User: The target is a CdiI immunity protein domain-containing protein from Chloroflexota.

Target sequence: MDATLTKIQNLERIYIGGFGDDFMDRALDKLMAQQRSEDEISLRVLQADLAELEQRYGIRSDEFAQRYRQGGVGDAADFVEWNALYRMYTKVQNRLSLLQG

Starting nanobody, numbered sequentially: QVQLVESGGGLVQAGGSLRLSCGASGTNFRIVKMGWYRQASGKQRELVASILRDGSTIYADSVKGRFTISRDNAKNTVYLQMNSLKPEDTAVYYCKARVIDDGSLGAYWGQGTQVTVSS

Structure prediction before any mutation:
């Protein structure tokens, strides 16, 4: 991971120094587009899973997550899954916003 | 259509280990999330572990530290390594996959594999 961050930092220096080219631009565009597509697909699946739980229990996932952190929810077998899905959803949503910026 | 095939279930003594596998097959599909659920006799099916395509994982509290989920995206296969098994882990274990097939969302379940942990 540290080695990869260094590669990214070196690419930044290359572009700031004026050494970027069309090959590098196209490779980066393709990589970013692929990652955006992956996150969009994951988000659709996570949204569908969350919607099923919201419909089953009659509350929104953000409200559920708040109550779950406070320890105020019941014993339903789904609640560990629901909380973890919501955390995944927010992580993917945040990553997608960075890819679109 | 996607077909899921589980393997690796069986009978094991308490404290033992098992490794479950679930392979997905079919055409024109993309697996986004895979996971394991279990259903003990007379109880609701419950999450055991799930893994997203990026490697992010979910575990039920009752199995954390004992079970490890992993996936091989090239083979469309998910694994569940179950260590330090307890009689309470006795259940039918089901594989579930969430897929995207030509823009449509789908969910598929395996037939289940029995895991029995004896005292």
């Amino acid at each position: 991971m540290d080695a990869t961050l260094t590669k990214i930092q070196n690419l930044e220096r290359i572009y700031i120094g004026g050494f970027g080219d069309d090959f590098m631009d196209r490779a980066l565009d393709k990589l970013m587009a692929q990652q955006r597509s992956e996150d969009e697909i994951s988000l659709r699946v996570l949204q569908a899973d969350l919607a099923e739980l919201e419909q089953r229990y009659g509350i929104r996932s953000d409200e559920f997550a708040q109550r779950y952190r406070q320890g105020g929810v019941g014993d339903a077998a789904d609640f560990v899954e629901w909380n973890a899905l919501y955390r995944m959803y927010t992580k993917v949503q945040n990553r997608l916003s960075l890819l679109q910026g | 259509q996607v077909q899921l095939v589980e393997s690796g279930g069986g009978l094991v003594q308490a404290g033992g280990s098992l490794r479950l596998s679930c392979g997905a097959s079919g055409t024109n599909f993309r697996i986004v999330k895979m996971g394991w659920y279990r259903q003990a006799s007379g109880k609701q099916r419950e999450l055991v572990a799930s893994i997203l395509r990026d490697g992010s994982t979910i575990y039920a509290d009752s199995v954390k530290g004992r079970f490890t989920i992993s996936r091989d995206n090239a083979k469309n296969t998910v694994y569940l390594q179950m260590n330090s098994l307890k009689p309470e882990d006795t259940a039918v274990y089901y594989c579930k996959a969430r897929v995207i097939d030509d823009g449509s969302l789908g969910a598929y379940w395996g037939q289940g594999t029995q895991v029995t942990v004896s005292s």

Model: All structures and changes in binding described here come from prediction, not measurement.

User: What does S to I at position 56 do?

Model: Predicted affinity increases. In the binder's CDR2, S56 hydrogen-bonds to target K91, whereas I56 rests against that lysine, whose long hydrocarbon stem probably suits a nonpolar neighbor. Binder I58 also gains contact with target R87. Two salt bridges disappear, from binder R53 to target E38 and from binder R98 to target E52, but the mutant still becomes the parent.

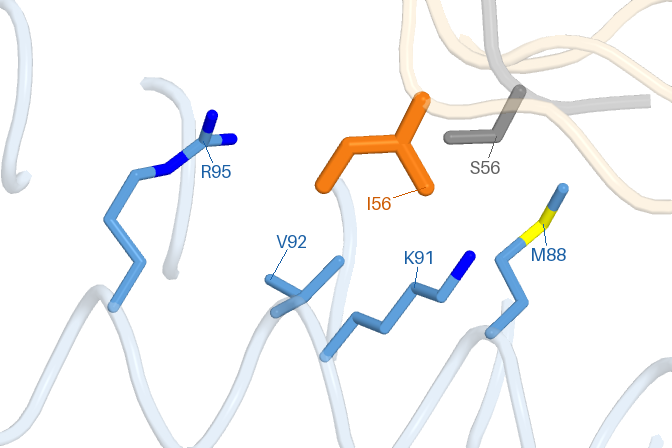
S to I at position 56 near target K91, V92 and R95, with the old side chain gray, the new one orange and target residues blue. The close-ups each come from a single predicted structure, whose polar contacts are dashed; only those that persist from model to model count as bonds in the text.

User: What about L to Y at position 52?

Model: Predicted affinity is far lower. L52, in CDR2, nestles against target S42 and M88, and the tyrosine mutant cannot be placed on the target with confidence. A bulky ring with a hydroxyl may not fit where leucine does. The parent keeps L52.

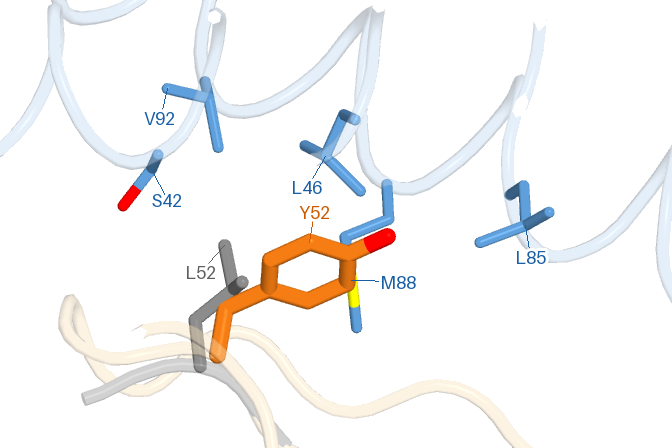
L to Y at position 52, overlaid on the parent's pose, with target S42, L46 and M88.

User: And I to T at position 100?

Model: Predicted affinity is essentially unchanged. Both residues only graze target I41 and R44, so this CDR3 side chain seems to contribute little. The substitution is not kept.

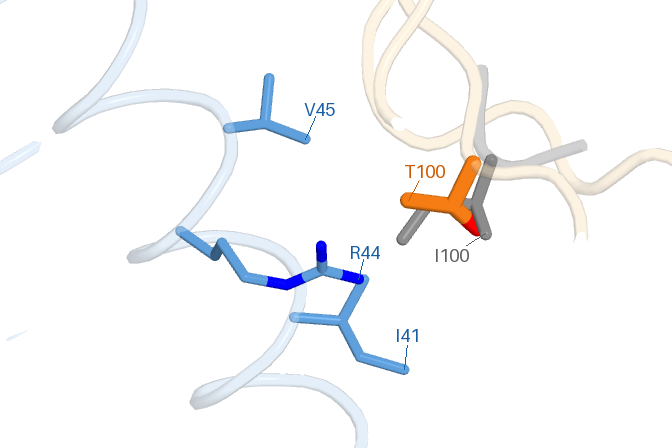
I to T at position 100 beside target I41, R44 and V45.

User: How does S to K at position 50 fare?

Model: Predicted affinity decreases sharply, and no reliable bound arrangement emerges. The small S50 of CDR2 just brushes target M88. Lysine probably brings too much length and charge next to that nonpolar side chain, so serine stays.

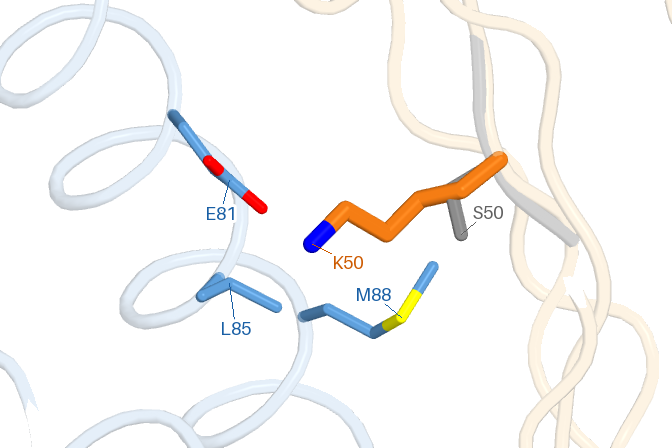
S to K at position 50, overlaid on the parent's pose, with target E81, L85 and M88.

User: Suppose L to G at position 52 comes with G to T at position 103.

Model: The pair gives much lower predicted affinity, with no dependable model of the complex. Glycine removes the side chain that meets target S42 and M88. Threonine could also disturb the CDR3 backbone where G103 hydrogen-bonds to target R44. Either could be responsible, and neither is kept.

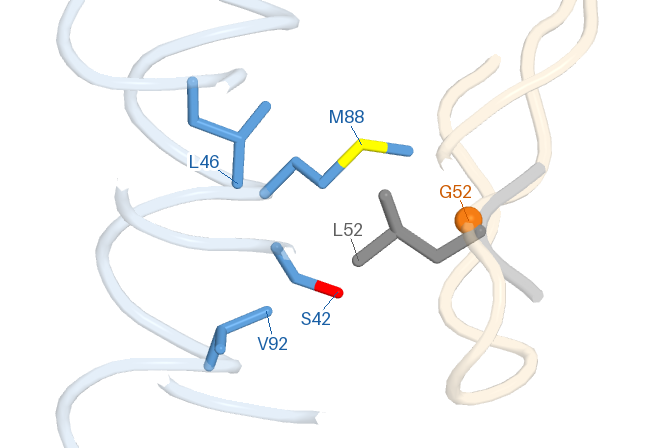
L to G at position 52, overlaid on the parent's pose, with target S42, L46 and M88.

User: What happens with G to K at position 103?

Model: Predicted affinity holds about level. The backbone hydrogen bond to target R44 goes, and K103 finds no lasting partner, while binder I100 settles against R44. That bond looks dispensable, which hints that losing leucine mattered more in the previous mutant, although threonine may behave differently from lysine. The parent is unchanged.

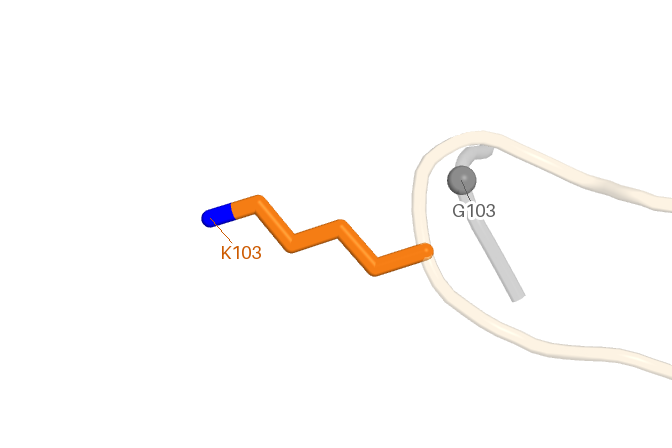
G to K at position 103, with no target residue near enough to draw.

User: How about R to S at position 53 with D to G at position 54?

Model: Predicted affinity is higher. In the parent's CDR2, R53 hardly reaches target E38, and D54 forms a salt bridge with target R95 but sits close to the like charge of target D39. Now S53 hydrogen-bonds to E38, and the G54 backbone bonds to E38 and R95.

Less repulsion and a closer fit may outweigh the lost salt bridge, though the two substitutions cannot be credited separately. Binder I56 also gains target V92, while binder K33, L47 and R98 lose packing against target L46, E81 and V45, respectively. This mutant is the new parent.

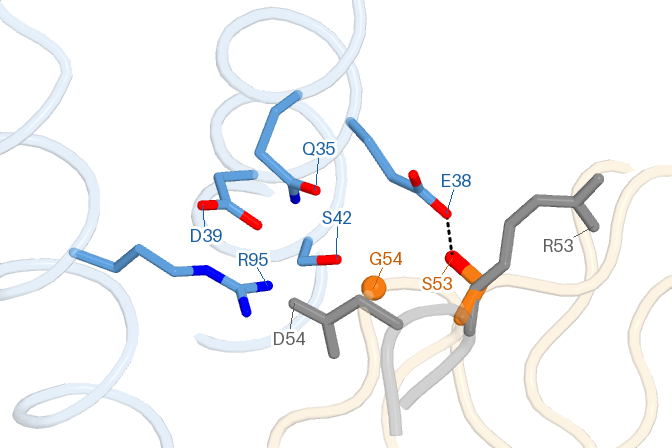
R to S at position 53 and D to G at position 54, with target E38, D39 and R95.

User: What comes of L to F at position 105?

Model: There is no clear shift in predicted affinity. L105 in CDR3 lies against target V45, and phenylalanine touches both V45 and R44. Either nonpolar side chain appears adequate, so the parent retains leucine.

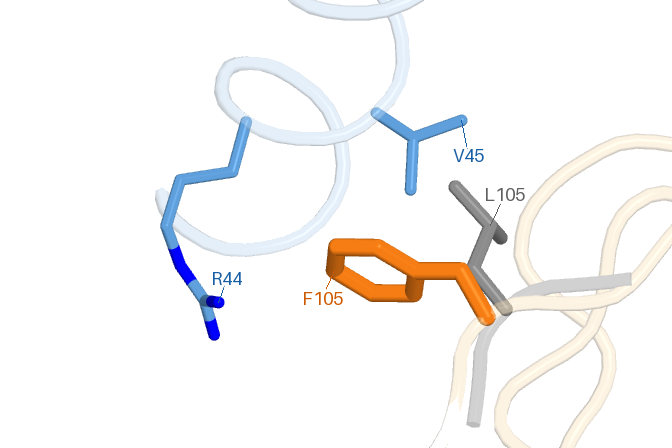
L to F at position 105 next to target R44 and V45.

User: And K to R at position 33?

Model: This substitution increases predicted affinity. K33 in CDR1 makes a salt bridge with target D49. Arginine preserves it and also presses against target L46 and M88. Its longer reach and broad, flat tip plausibly let it pair with the acid while covering nonpolar surface. R33 joins the parent.

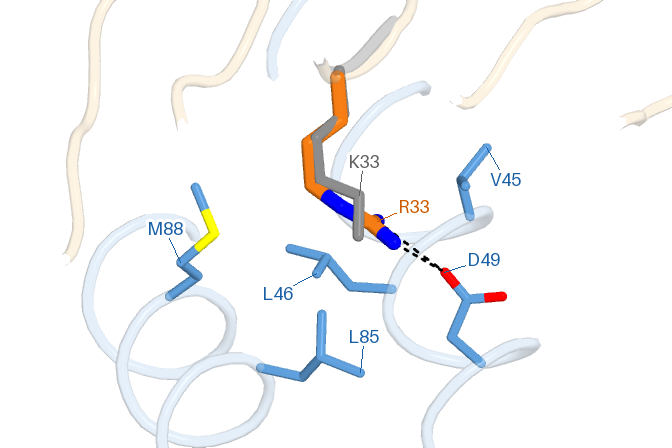
K to R at position 33 among target L46, D49 and M88.

User: What about R to N at position 30 plus T to S at position 57?

Model: Predicted affinity stays roughly the same. R30 in CDR1 only skims target E38 and I41, and N30 has no consistent contact. In CDR2, position 57 hydrogen-bonds to target K91 through its backbone, which serine does as well as threonine. The bond from binder S53 to target E38 is lost, apparently at little cost. Neither substitution is carried forward.

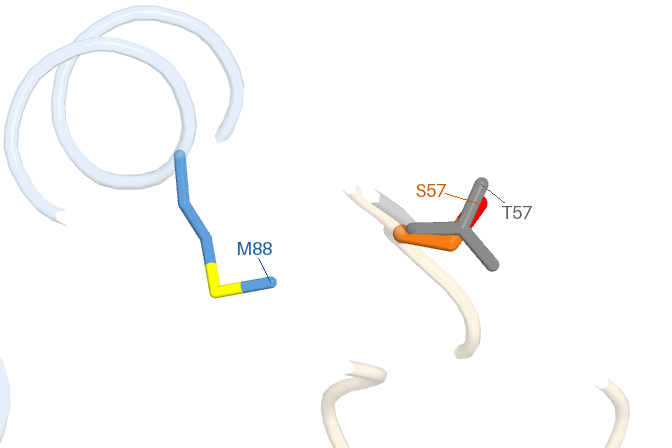
T to S at position 57, shown with target M88.

User: What does I to K at position 58 do?

Model: It leaves predicted affinity far lower and the binder's placement uncertain. I58 in CDR2 fits against target A84, R87 and M88. Lysine would put a charge on a largely nonpolar patch, near the positive R87, which probably explains the loss. Isoleucine stays.

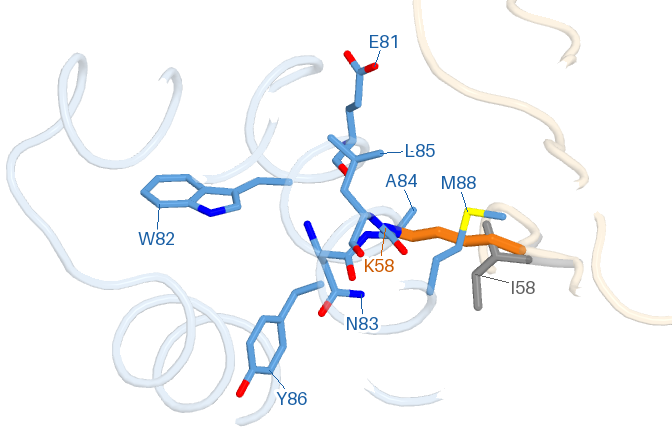
I to K at position 58, overlaid on the parent's pose, with target A84, L85 and M88.

User: How do R to N at position 33 and S to Y at position 53 fare together?

Model: Predicted affinity decreases. The shorter, neutral N33 gives up arginine's contacts with target L46, D49 and M88, and Y53 leans on target E38 instead of hydrogen-bonding to it. Binder D61 gains a salt bridge with target R87, while binder V32 loses target S42. Losing arginine is the likelier cause, but this pair cannot establish that. Both are dropped.

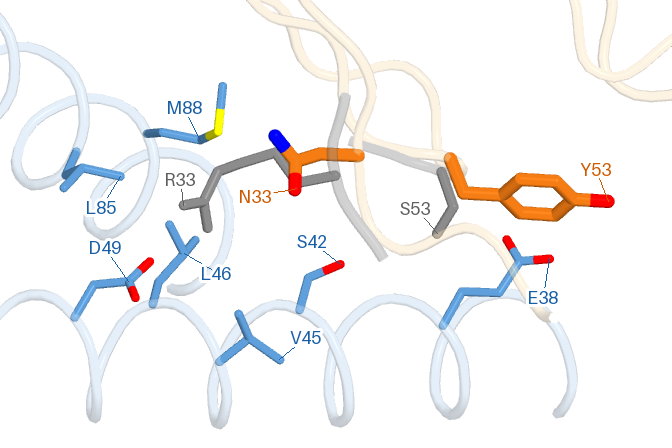
R to N at position 33 and S to Y at position 53, with target E38, L46, D49 and M88.

User: And R to L at position 98?

Model: Predicted affinity is much lower. R98 in CDR3 forms a salt bridge with target D49, whereas leucine cannot pair with the acid and makes only glancing contact with target V45. Binder R33 also loses target L46, and binder S53 its bond to target E38. R98 thus seems to be an anchor that helps position the other loops, and it stays.

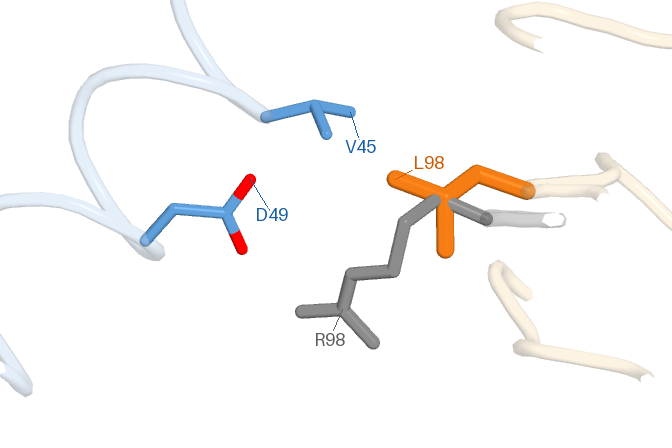
R to L at position 98 near target V45 and D49.

User: What if R to Y at position 33 accompanies R to S at position 98?

Model: Predicted affinity decreases greatly. Y33 contacts target L46, L85 and M88 and hydrogen-bonds to target E81, but S98 scarcely touches target V45 and D49, and both salt bridges to D49 are gone. Binder I58 gains target K91 and the backbone of binder Y59 bonds to target R87, while binder L52 loses target S42. The new contacts apparently cannot make up for leaving D49 without a positive partner. The parent keeps both arginines.

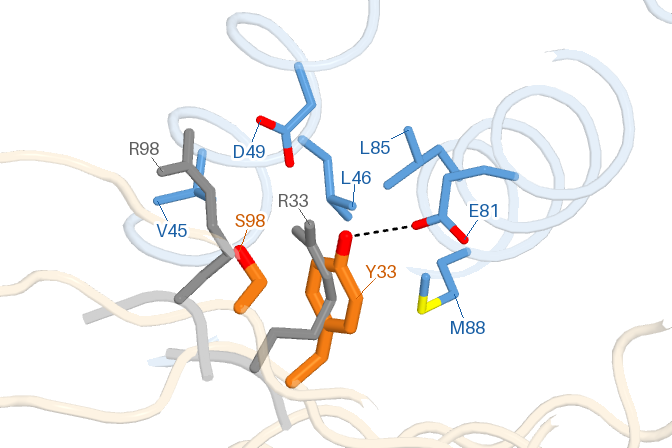
R to Y at position 33 and R to S at position 98, with target L46, D49, E81 and M88.

User: What about G to S at position 54?

Model: Predicted affinity barely moves. The G54 backbone hydrogen-bonds to target R95, while that of S54 bonds to target E38. Either small, neutral residue seems acceptable, and glycine remains.

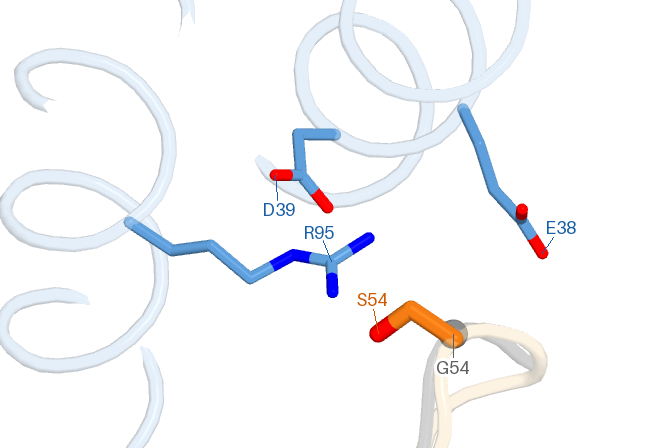
G to S at position 54 beside target E38, D39 and R95.

User: And R to K at position 33 with K to Y at position 96?

Model: The result is far lower predicted affinity. K33 keeps the salt bridge with target D49 but loses target L46 and M88, undoing the earlier gain. K96, at the base of CDR3, lies at the edge of contact with target E81, and Y96 has no steady target partner. The size of the drop suggests that position 96 contributes too, though its sparse contacts do not show how. Neither substitution is kept.

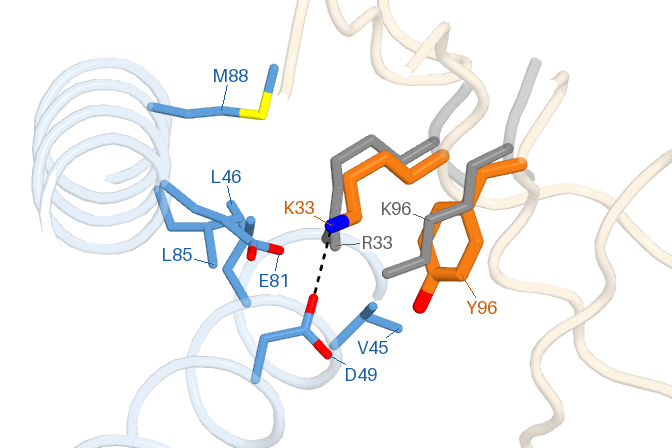
R to K at position 33 and K to Y at position 96, with target L46, D49, E81 and M88.

User: Which design is best overall, and what does this target want from a binder?

Model: The best carries K to R at position 33, R to S at position 53, D to G at position 54 and S to I at position 56. Its predicted affinity is far higher than the starting nanobody's, and its modelled interface is moderately confident.

Final sequence: QVQLVESGGGLVQAGGSLRLSCGASGTNFRIVRMGWYRQASGKQRELVASILSGGITIYADSVKGRFTISRDNAKNTVYLQMNSLKPEDTAVYYCKARVIDDGSLGAYWGQGTQVTVSS

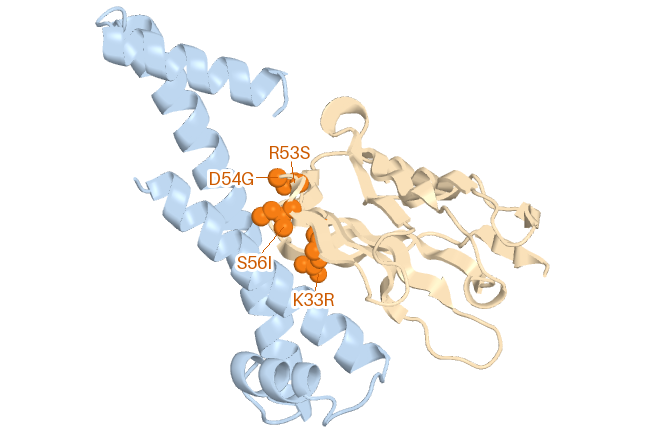
The whole final complex, with the target pale blue, the binder pale orange and side chains that differ from the start as orange spheres.

On this helical surface, the predictions favor arginines at binder positions 33 and 98, both paired with target D49. They favor medium-sized nonpolar side chains around target M88, namely binder L52 and I58, with I56 against target K91, V92 and R95. Small, neutral residues suit binder positions 53 and 54, near target E38 and D39. Binder V32 against target I41, S42 and V45, and framework Y37 bonded to target E81, also support the interface, though neither is varied here.

Binder positions 30, 57, 100, 103 and 105 look tolerant of some change, with little to gain. The predictions argue against lysine at 50 or 58, tyrosine and probably glycine at 52, possibly tyrosine at 96, and removing the positive charges that meet target D49.